Mutating a minibinder against the relaxosome protein MobC

The binder covers a long, largely hydrophobic face formed by the helices of its target, the plasmid mobilization relaxosome protein MobC from Muribaculaceae. Methionines and leucines line the middle of this surface, aromatic rings sit toward both ends, and charged side chains run along its edge.

The target sequence, which may be one domain of the protein, is: MKVCTAEKFDLLTKAGQAGLTPTEYIRQSVAHSVVKERMTPELAEFRRDVCGMKNNLNQTAHVANRDGYAFAAQMNRELCARLDNALKHFGL

The starting design is a helical minibinder of 87 residues: MEKFKEAAREFIDQGASPSAIAGALDQALAENNFKLFIAILAGFGAVLAERVEQGPEDPEEEERRYREEFSEENMKKILELFKELVQ

Modelled complex:
Amino acid sequence: MKVCTAEKFDLLTKAGQAGLTPTEYIRQSVAHSVVKERMTPELAEFRRDVCGMKNNLNQTAHVANRDGYAFAAQMNRELCARLDNALKHFGL
Amino acid sequence: MEKFKEAAREFIDQGASPSAIAGALDQALAENNFKLFIAILAGFGAVLAERVEQGPEDPEEEERRYREEFSEENMKKILELFKELVQ
């Protein structure tokens, strides 16, 4: 497998910063790597939607808490909690 | 989508409690229904964003609604309507 020039430069830089040869750096990186399962298209789309909604909910929470708006603050807490639960449910 | 926001607004205006909405989200998650979960969350989230900009019209009535107990009937109504909307 050929490694492009940018990848080779990055490898040399990281190995040098760690005080290792490139071979030693690669060997250590492989030994500690965790192979992740590829995400399905549906789950990837859900994750993107969730990130956007989390940002919106955080902004709404800021305003509701600042103004002492009890109903909105409670509803926002319930939505945020369910958002977090969904992330855990799908291993995100 | 605007249809999810309008549906959520009607439920909130009719006094749907936070616990009923949370229950609907929990059920959608238990069914692994991504579209249903997103539709409910997005709809009620959009109404909340609108409400915080407007502020409370009647703080005492809103406090009473905040204390309302969970209603399985309201949870089921939410699920029924949103399931129809996502089809």

Every structure and every effect on binding described here is computed, not measured. Each trial mutates the parent sequence, meaning the best binder so far, and is compared with it.

Trial 1 makes F34N and V52F, at opposite ends of the binder's third helix. Phe34 lies against target Glu42, Leu43, Phe46 and Phe90, and Val52 against target Thr60, Val63 and Ala64. The pair is strongly disfavored by the calculation, which finds no reliable docking. Asparagine may be too short and polar for the aromatic patch, or phenylalanine too bulky for valine's place.

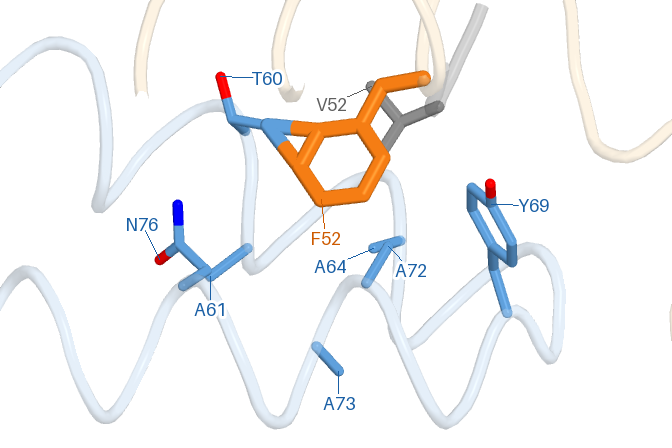
V52F beside target Thr60, Ala64 and Tyr69, with the old side chain gray, the new one orange and target residues blue. Dashes in these pictures mark polar contacts in a single prediction; only those that persist from model to model count as bonds in the text.

Trial 2 combines P18R with V52Y. Pro18, in the binder's second helix, touches target Phe71, Gln74 and Met75, while Val52 faces the target patch around Ala64. This variant ranks far lower and cannot be placed with confidence. Both rings tried at position 52 could be too large, though the arginine may contribute here.

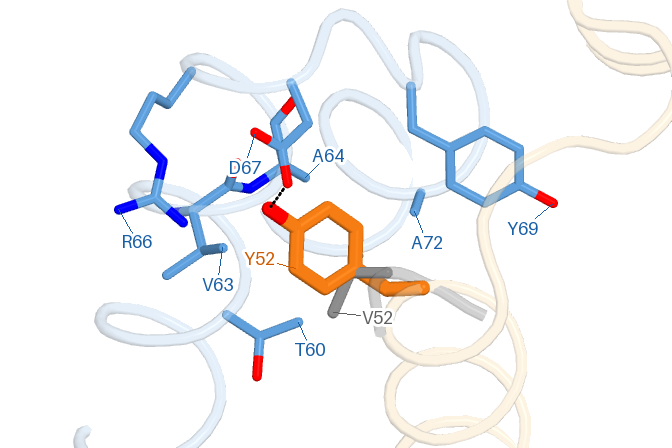
V52Y with target Thr60, Val63, Ala64 and Tyr69.

Trial 3 introduces L25F and G55Y. Leu25, in the second helix, rests against target Arg82, and Gly55, in a loop, just grazes target Tyr69. The modelled interaction gets much weaker, leaving no dependable pose. Either ring might crowd its surroundings, and losing glycine could also strain the loop.

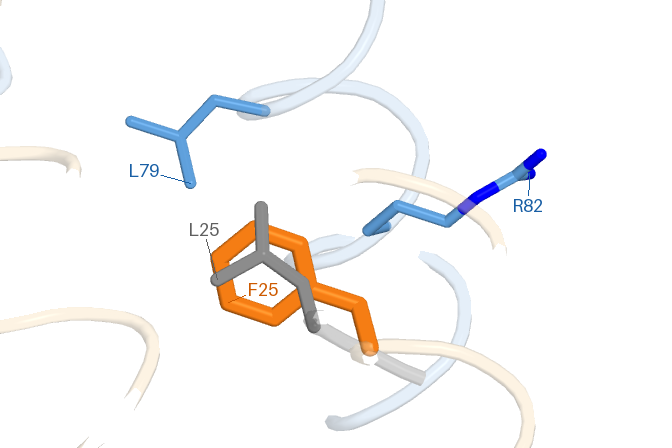
L25F near target Leu79 and Arg82.

Trial 4 changes the same neighbors of target Arg82 and Tyr69 with L25G and G55N. The variant underperforms badly in silico, and its docking is uncertain. Glycine removes the leucine's nonpolar surface and tends to destabilize a helix, but the loop mutation is again a possible cause.

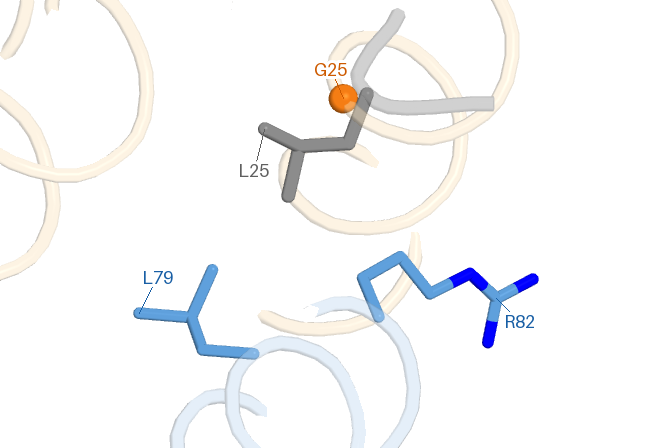
L25G laid onto the parent's pose, with target Leu79 and Arg82.

Trial 5 makes P18I and D58E. Pro18 meets target Phe71, Gln74 and Met75, whereas the binder's loop residue Asp58 has no lasting target contact. The variant is predicted to bind more tightly and becomes the parent sequence, with both mutations. Ile18 keeps the proline's partners and adds target Glu78, while Glu58 stays unengaged. Elsewhere, the backbone of binder Leu29 gains a hydrogen bond to target His89, and binder Ala22 and Leu41 lose touch with target Arg82 and Leu79, respectively. Isoleucine's larger hydrophobic surface is a plausible reason for the gain, though this trial does not isolate it.

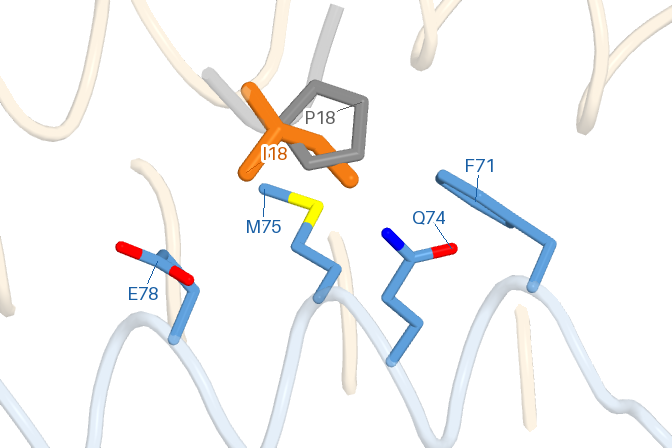
P18I among target Phe71, Gln74, Met75 and Glu78.

Trial 6 pairs I18V, at that same patch, with I38T in the third helix, where Ile38 contacts target Phe46 and Met53. It ranks lower. Val18 retains only target Met75 and Glu78, and Thr38 only Met53. The smaller side chains probably cover too little surface, despite added contacts from binder Leu41 to target Leu79 and binder Glu62 to target Phe71.

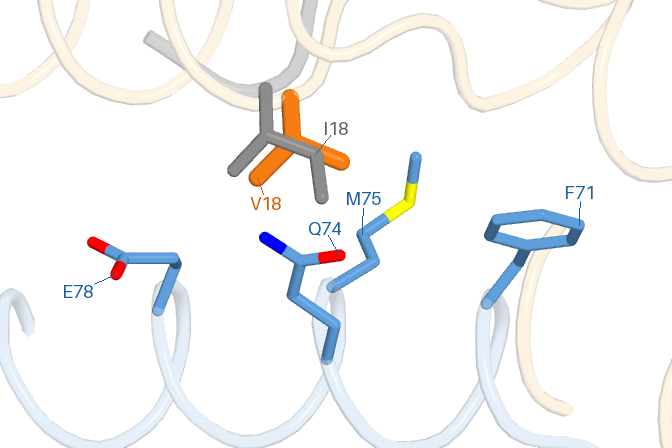
I18V with target Phe71, Gln74, Met75 and Glu78.

Trial 7 makes A16V, at a loop position without a stable target partner, and I18P, replacing the isoleucine that spans target Phe71 to Glu78. Predicted binding is weaker. Val16 finds no partner either, and the restored proline touches only target Met75. Since binder Glu58 is still present, this supports a role for Ile18 in the earlier gain, although A16V could have its own cost.

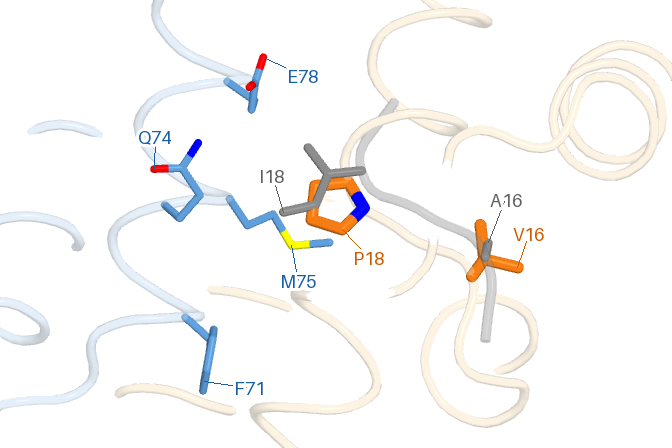
I18P and A16V, shown with target Phe71, Gln74, Met75 and Glu78.

Trial 8 brings together L25E and E63Y. Leu25 leans on target Arg82, and Glu63, in the binder's fourth helix, on target Phe71. The calculation disfavors the pair heavily and settles on no clear complex. Glutamate could in principle pair with arginine, but position 25 may depend on leucine's shape and nonpolar character. The tyrosine's share is unknown.

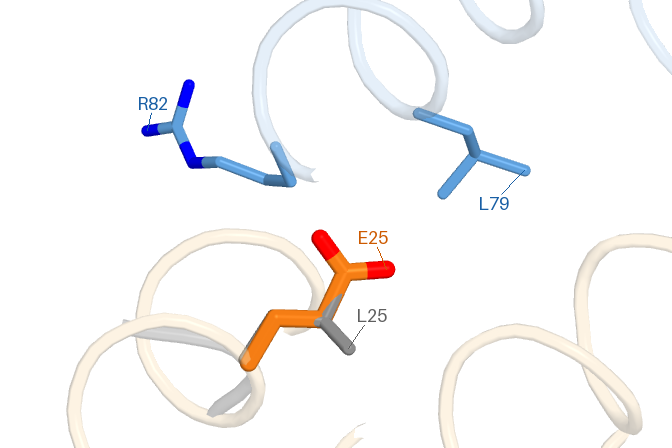
L25E superimposed on the parent's pose, beside target Leu79 and Arg82.

Trial 9 makes L25W and I38W, replacing the leucine at target Arg82 and the isoleucine at target Phe46 and Met53. The variant is predicted to bind far more weakly, with no trustworthy pose. Two indole rings may be more than the space between the helices can hold.

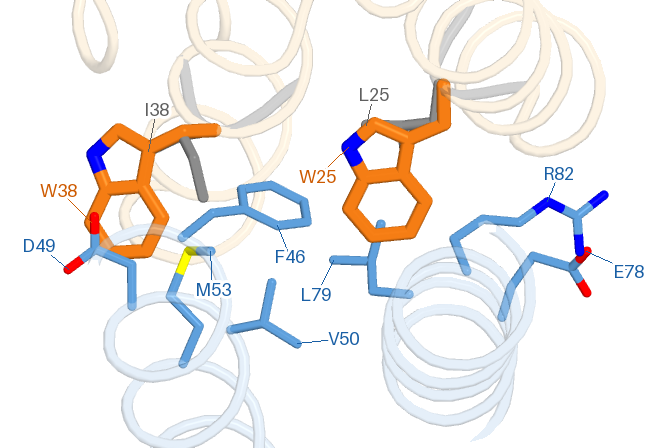
I38W and L25W laid onto the parent's pose, with target Phe46, Met53, Leu79 and Arg82.

Trial 10 tests I38F with P56V. Ile38 bridges target Phe46 and Met53, and the binder's loop residue Pro56 sits against target Tyr69. The modelled interaction gets weaker. Phe38 keeps only Met53, and Val56 hardly reaches Tyr69. Binder Leu29 loses target Asn85, Phe90 and its hydrogen bond to His89, while binder Asn32, Pro59 and Glu62 pick up contacts. Such scattered changes suggest that the whole binder shifts.

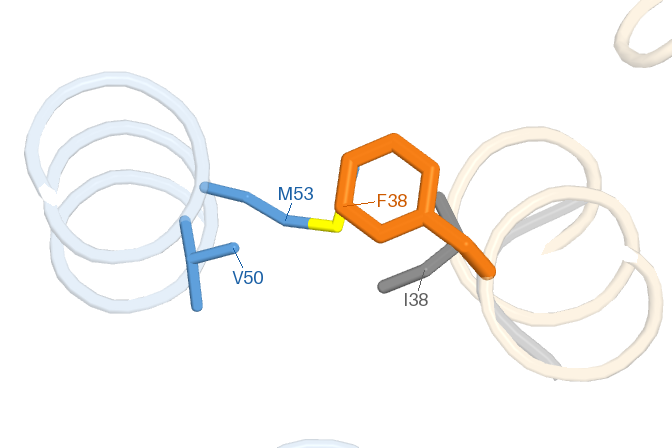
I38F near target Val50 and Met53, with the old binder laid onto the new pose.

Trial 11 places F44Y and A49I in the third helix, where Phe44 touches target Met75 and Ala49 brushes target Thr60. The result ranks far below the parent sequence. Tyr44 meets target Leu79 instead, as does binder Leu41, and Ile49 reaches target Asn56, Leu57 and Thr60. Binder Ile18, however, loses target Phe71, Gln74 and Glu78. Extra bulk on one helix may lever its neighbor off the target, so new local contacts need not mean a better interface.

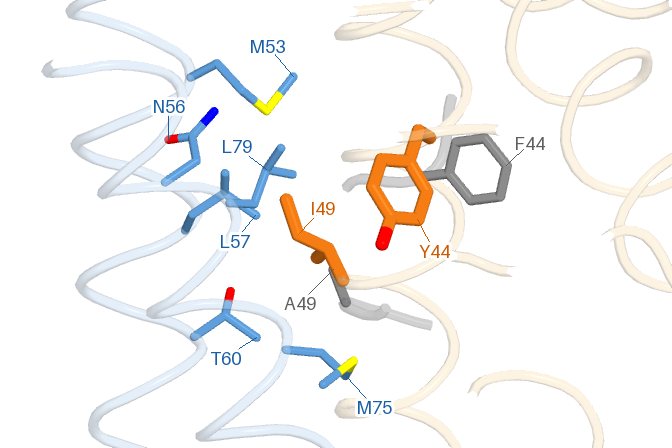
A49I and F44Y with target Asn56, Leu57, Thr60, Met75 and Leu79.

Trial 12 makes I18L and D26E. Ile18 covers the target patch around Met75, and Asp26, on the same binder helix, forms a salt bridge with target Arg82. The variant is strongly disfavored by the calculation and has no well-defined pose. Both mutations preserve chemical character, so geometry may matter: the branching at 18, the reach of the acid at 26, or both.

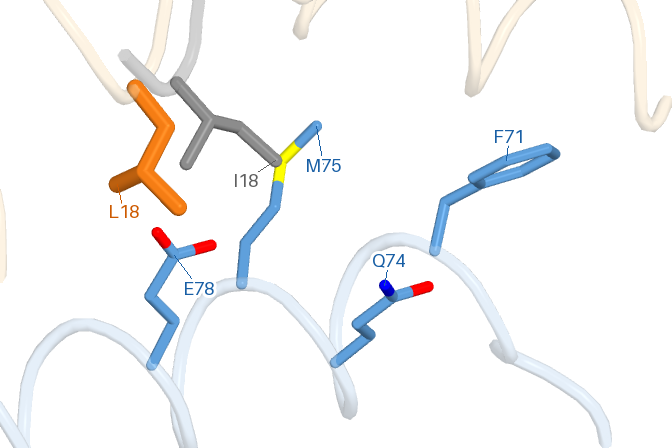
I18L beside target Phe71, Gln74, Met75 and Glu78.

Trial 13 combines D26W, at that salt bridge, with R67K, at a loop position that makes no persistent target contact. It greatly underperforms in silico, and no docking is convincing. Tryptophan cannot supply the charge that pairs with target Arg82, which makes D26W the likelier cause.

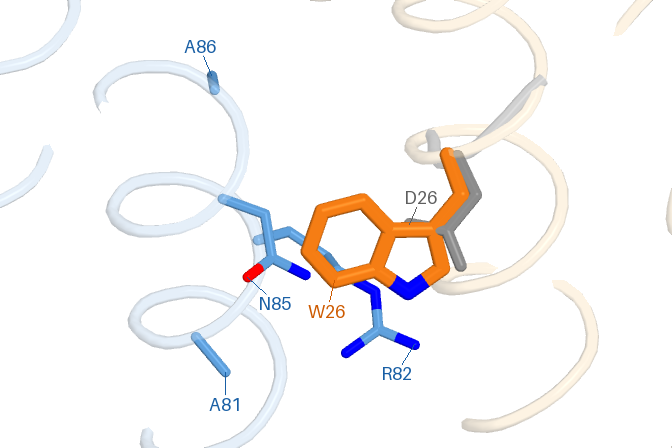
D26W overlaid on the parent's pose, with target Ala81, Arg82 and Asn85.

Trial 14 makes L29I and F34R. Leu29, in the second helix, contacts target Asn85, Ala86, His89 and Phe90, and Phe34 contacts target Glu42, Leu43, Phe46 and Phe90. The modelled interaction gets much stronger, and both mutations enter the parent sequence. Ile29 gives up Phe90 but keeps the other partners and the backbone hydrogen bond to His89. Arg34 lies along target Leu43, Phe46 and Phe90, with no salt bridge to Glu42. Binder Glu62 gains target Phe71, and binder Ile38 loses target Met53. Arginine may suit an aromatic edge, offering a long nonpolar stem and a charge that can face rings or water. Still, the contacts do not explain so large a gain, and neither mutation can be credited alone.

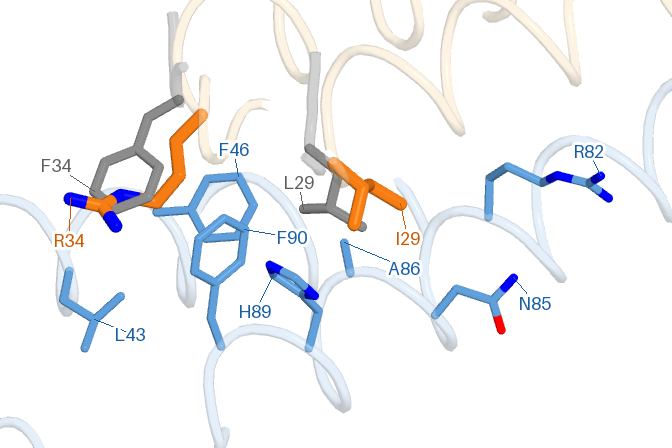
L29I and F34R with target Leu43, Phe46, Asn85, His89 and Phe90.

Trial 15 introduces L41V and E80A. Leu41, in the third helix, touches target Met53 and Leu83, while Glu80, in the binder's fifth, has no regular target partner. The ranking is essentially unchanged, and the parent sequence stays. Val41 holds the same partners and binder Ile38 regains target Met53, so a smaller aliphatic residue seems tolerable here.

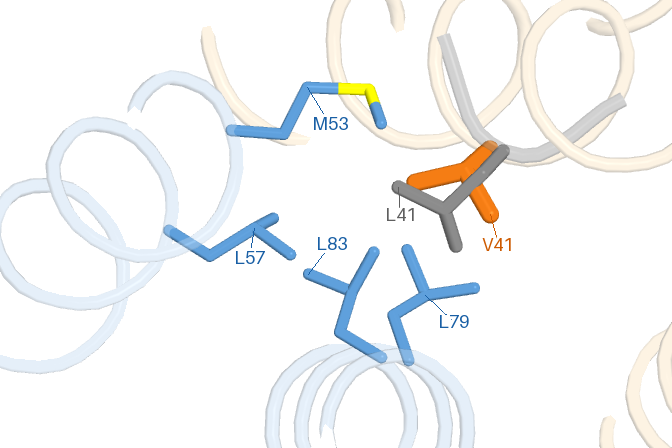
L41V among target Met53, Leu57, Leu79 and Leu83.

Trial 16 makes I38L and G45R in the third helix. Ile38 now touches only target Phe46, and Gly45 skims target Leu57 and Leu79. The variant is predicted to bind about as tightly and is not carried forward. Leu38 meets target Phe46 and Asp49, and Arg45 extends over target Met53, Asn56 and Leu57. The added contact may be offset by the cost of partly burying a charge.

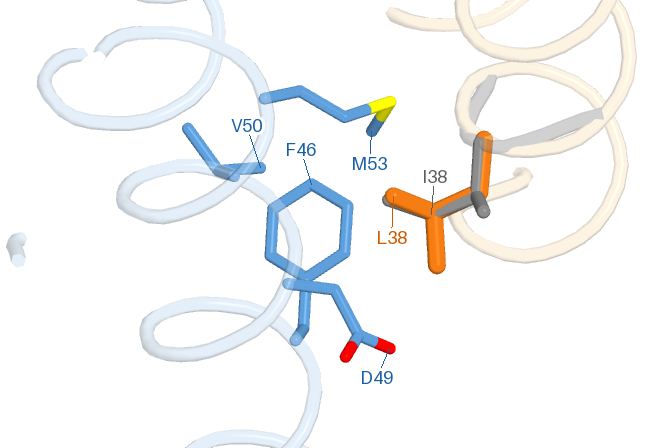
I38L with target Phe46, Asp49, Val50 and Met53.

Trial 17 pairs D26Y with F37R. Asp26 supplies the salt bridge to target Arg82, and Phe37, in the third helix, nestles among target Phe46, Arg82, Leu83 and Ala86. This design ranks far lower, with no credible pose. It removes an acid and puts a positive charge in a mostly nonpolar site beside Arg82, and either could be costly.

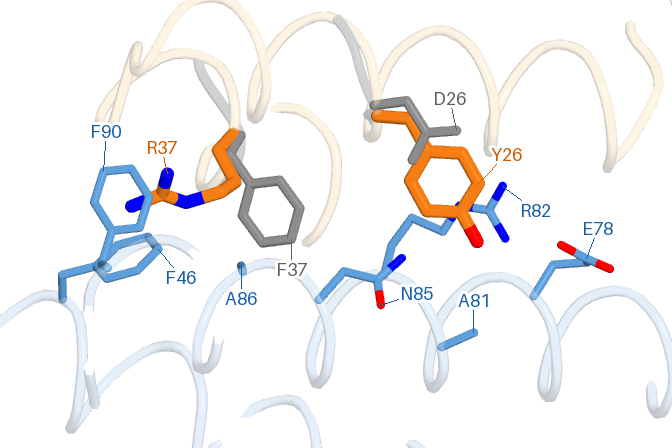
F37R and D26Y laid onto the parent's pose, with target Phe46, Arg82 and Ala86.

Trial 18 makes I38H and E53Y. Ile38 adjoins target Phe46, and Glu53, late in the third helix, has only glancing contact with target Val63. Predicted binding is much weaker. His38 touches target Phe46 and Asp49, and Tyr53 touches target Thr60. The tolerated Leu38 has the same partners as histidine, so contacts alone do not explain the drop. Histidine's polarity or tyrosine's bulk might.

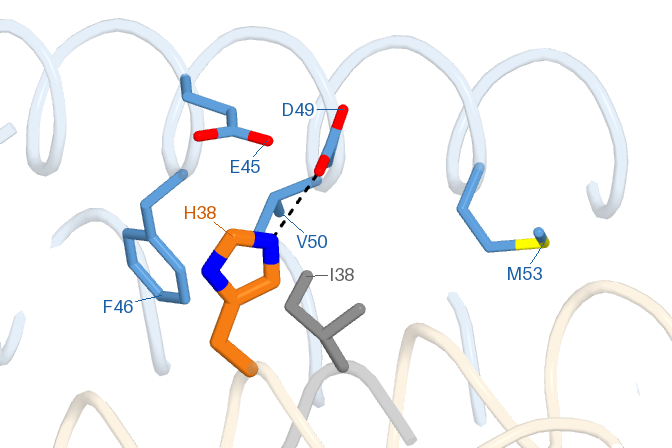
I38H near target Phe46, Asp49 and Met53.

Trial 19 combines A22E with R34I. In the current parent sequence, Ala22 lies against target Arg82, and Arg34 against target Leu43, Phe46 and Phe90. The calculation strongly disfavors the pair and leaves the docking unresolved. Isoleucine may lack the reach of arginine or phenylalanine at 34, or glutamate may not fit in alanine's space.

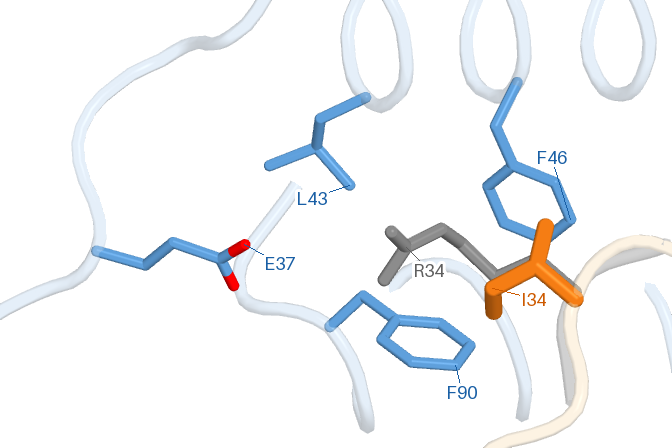
R34I superimposed on the parent's pose, with target Leu43, Phe46 and Phe90.

The best design overall comes from trial 14. It carries P18I, L29I, F34R and D58E, ranks far higher than the start, and has a confidently predicted interface. Its sequence is: MEKFKEAAREFIDQGASISAIAGALDQAIAENNRKLFIAILAGFGAVLAERVEQGPEEPEEEERRYREEFSEENMKKILELFKELVQ

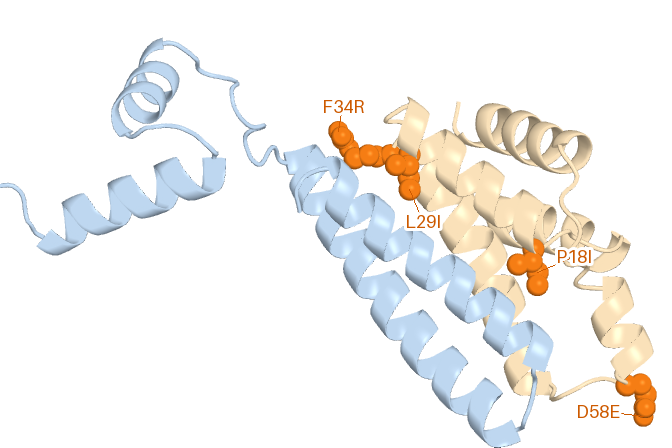
The whole final complex, with the target pale blue, the binder pale orange and side chains that differ from the start as orange spheres.

On this face of MobC, the predictions favor two binder helices bearing closely fitted, mostly nonpolar side chains. The second helix offers Ile18 to target Gln74, Met75 and Glu78, Ile21 to Met75, Leu25 and the short acid Asp26 to Arg82, and Ile29 to Asn85, Ala86 and His89. That histidine also hydrogen-bonds with binder Asn32 and the Ile29 backbone. The third helix offers a long side chain at 34, best as arginine alongside Ile29, to target Leu43, Phe46 and Phe90. It continues with aromatic Phe37 and Phe44 and aliphatic residues at 38, 41, 48 and 52, with apparent room for leucine at 38 and valine at 41. Beyond these helices, binder Pro56, Glu62, Glu63 and Tyr66 cover target Tyr69 and Phe71.

Because the mutations come in pairs, the warnings about single positions are inferences. The predictions disfavor variants that replace binder Ile18, Leu25, Asp26 or Gly55, shorten residue 34, put a charge at 37, introduce rings at 38 or 52, or enlarge 44 and 49 together. They favor keeping the salt bridge to target Arg82 and adjusting side-chain shape at the ends of the helices, without crowding the hydrophobic middle.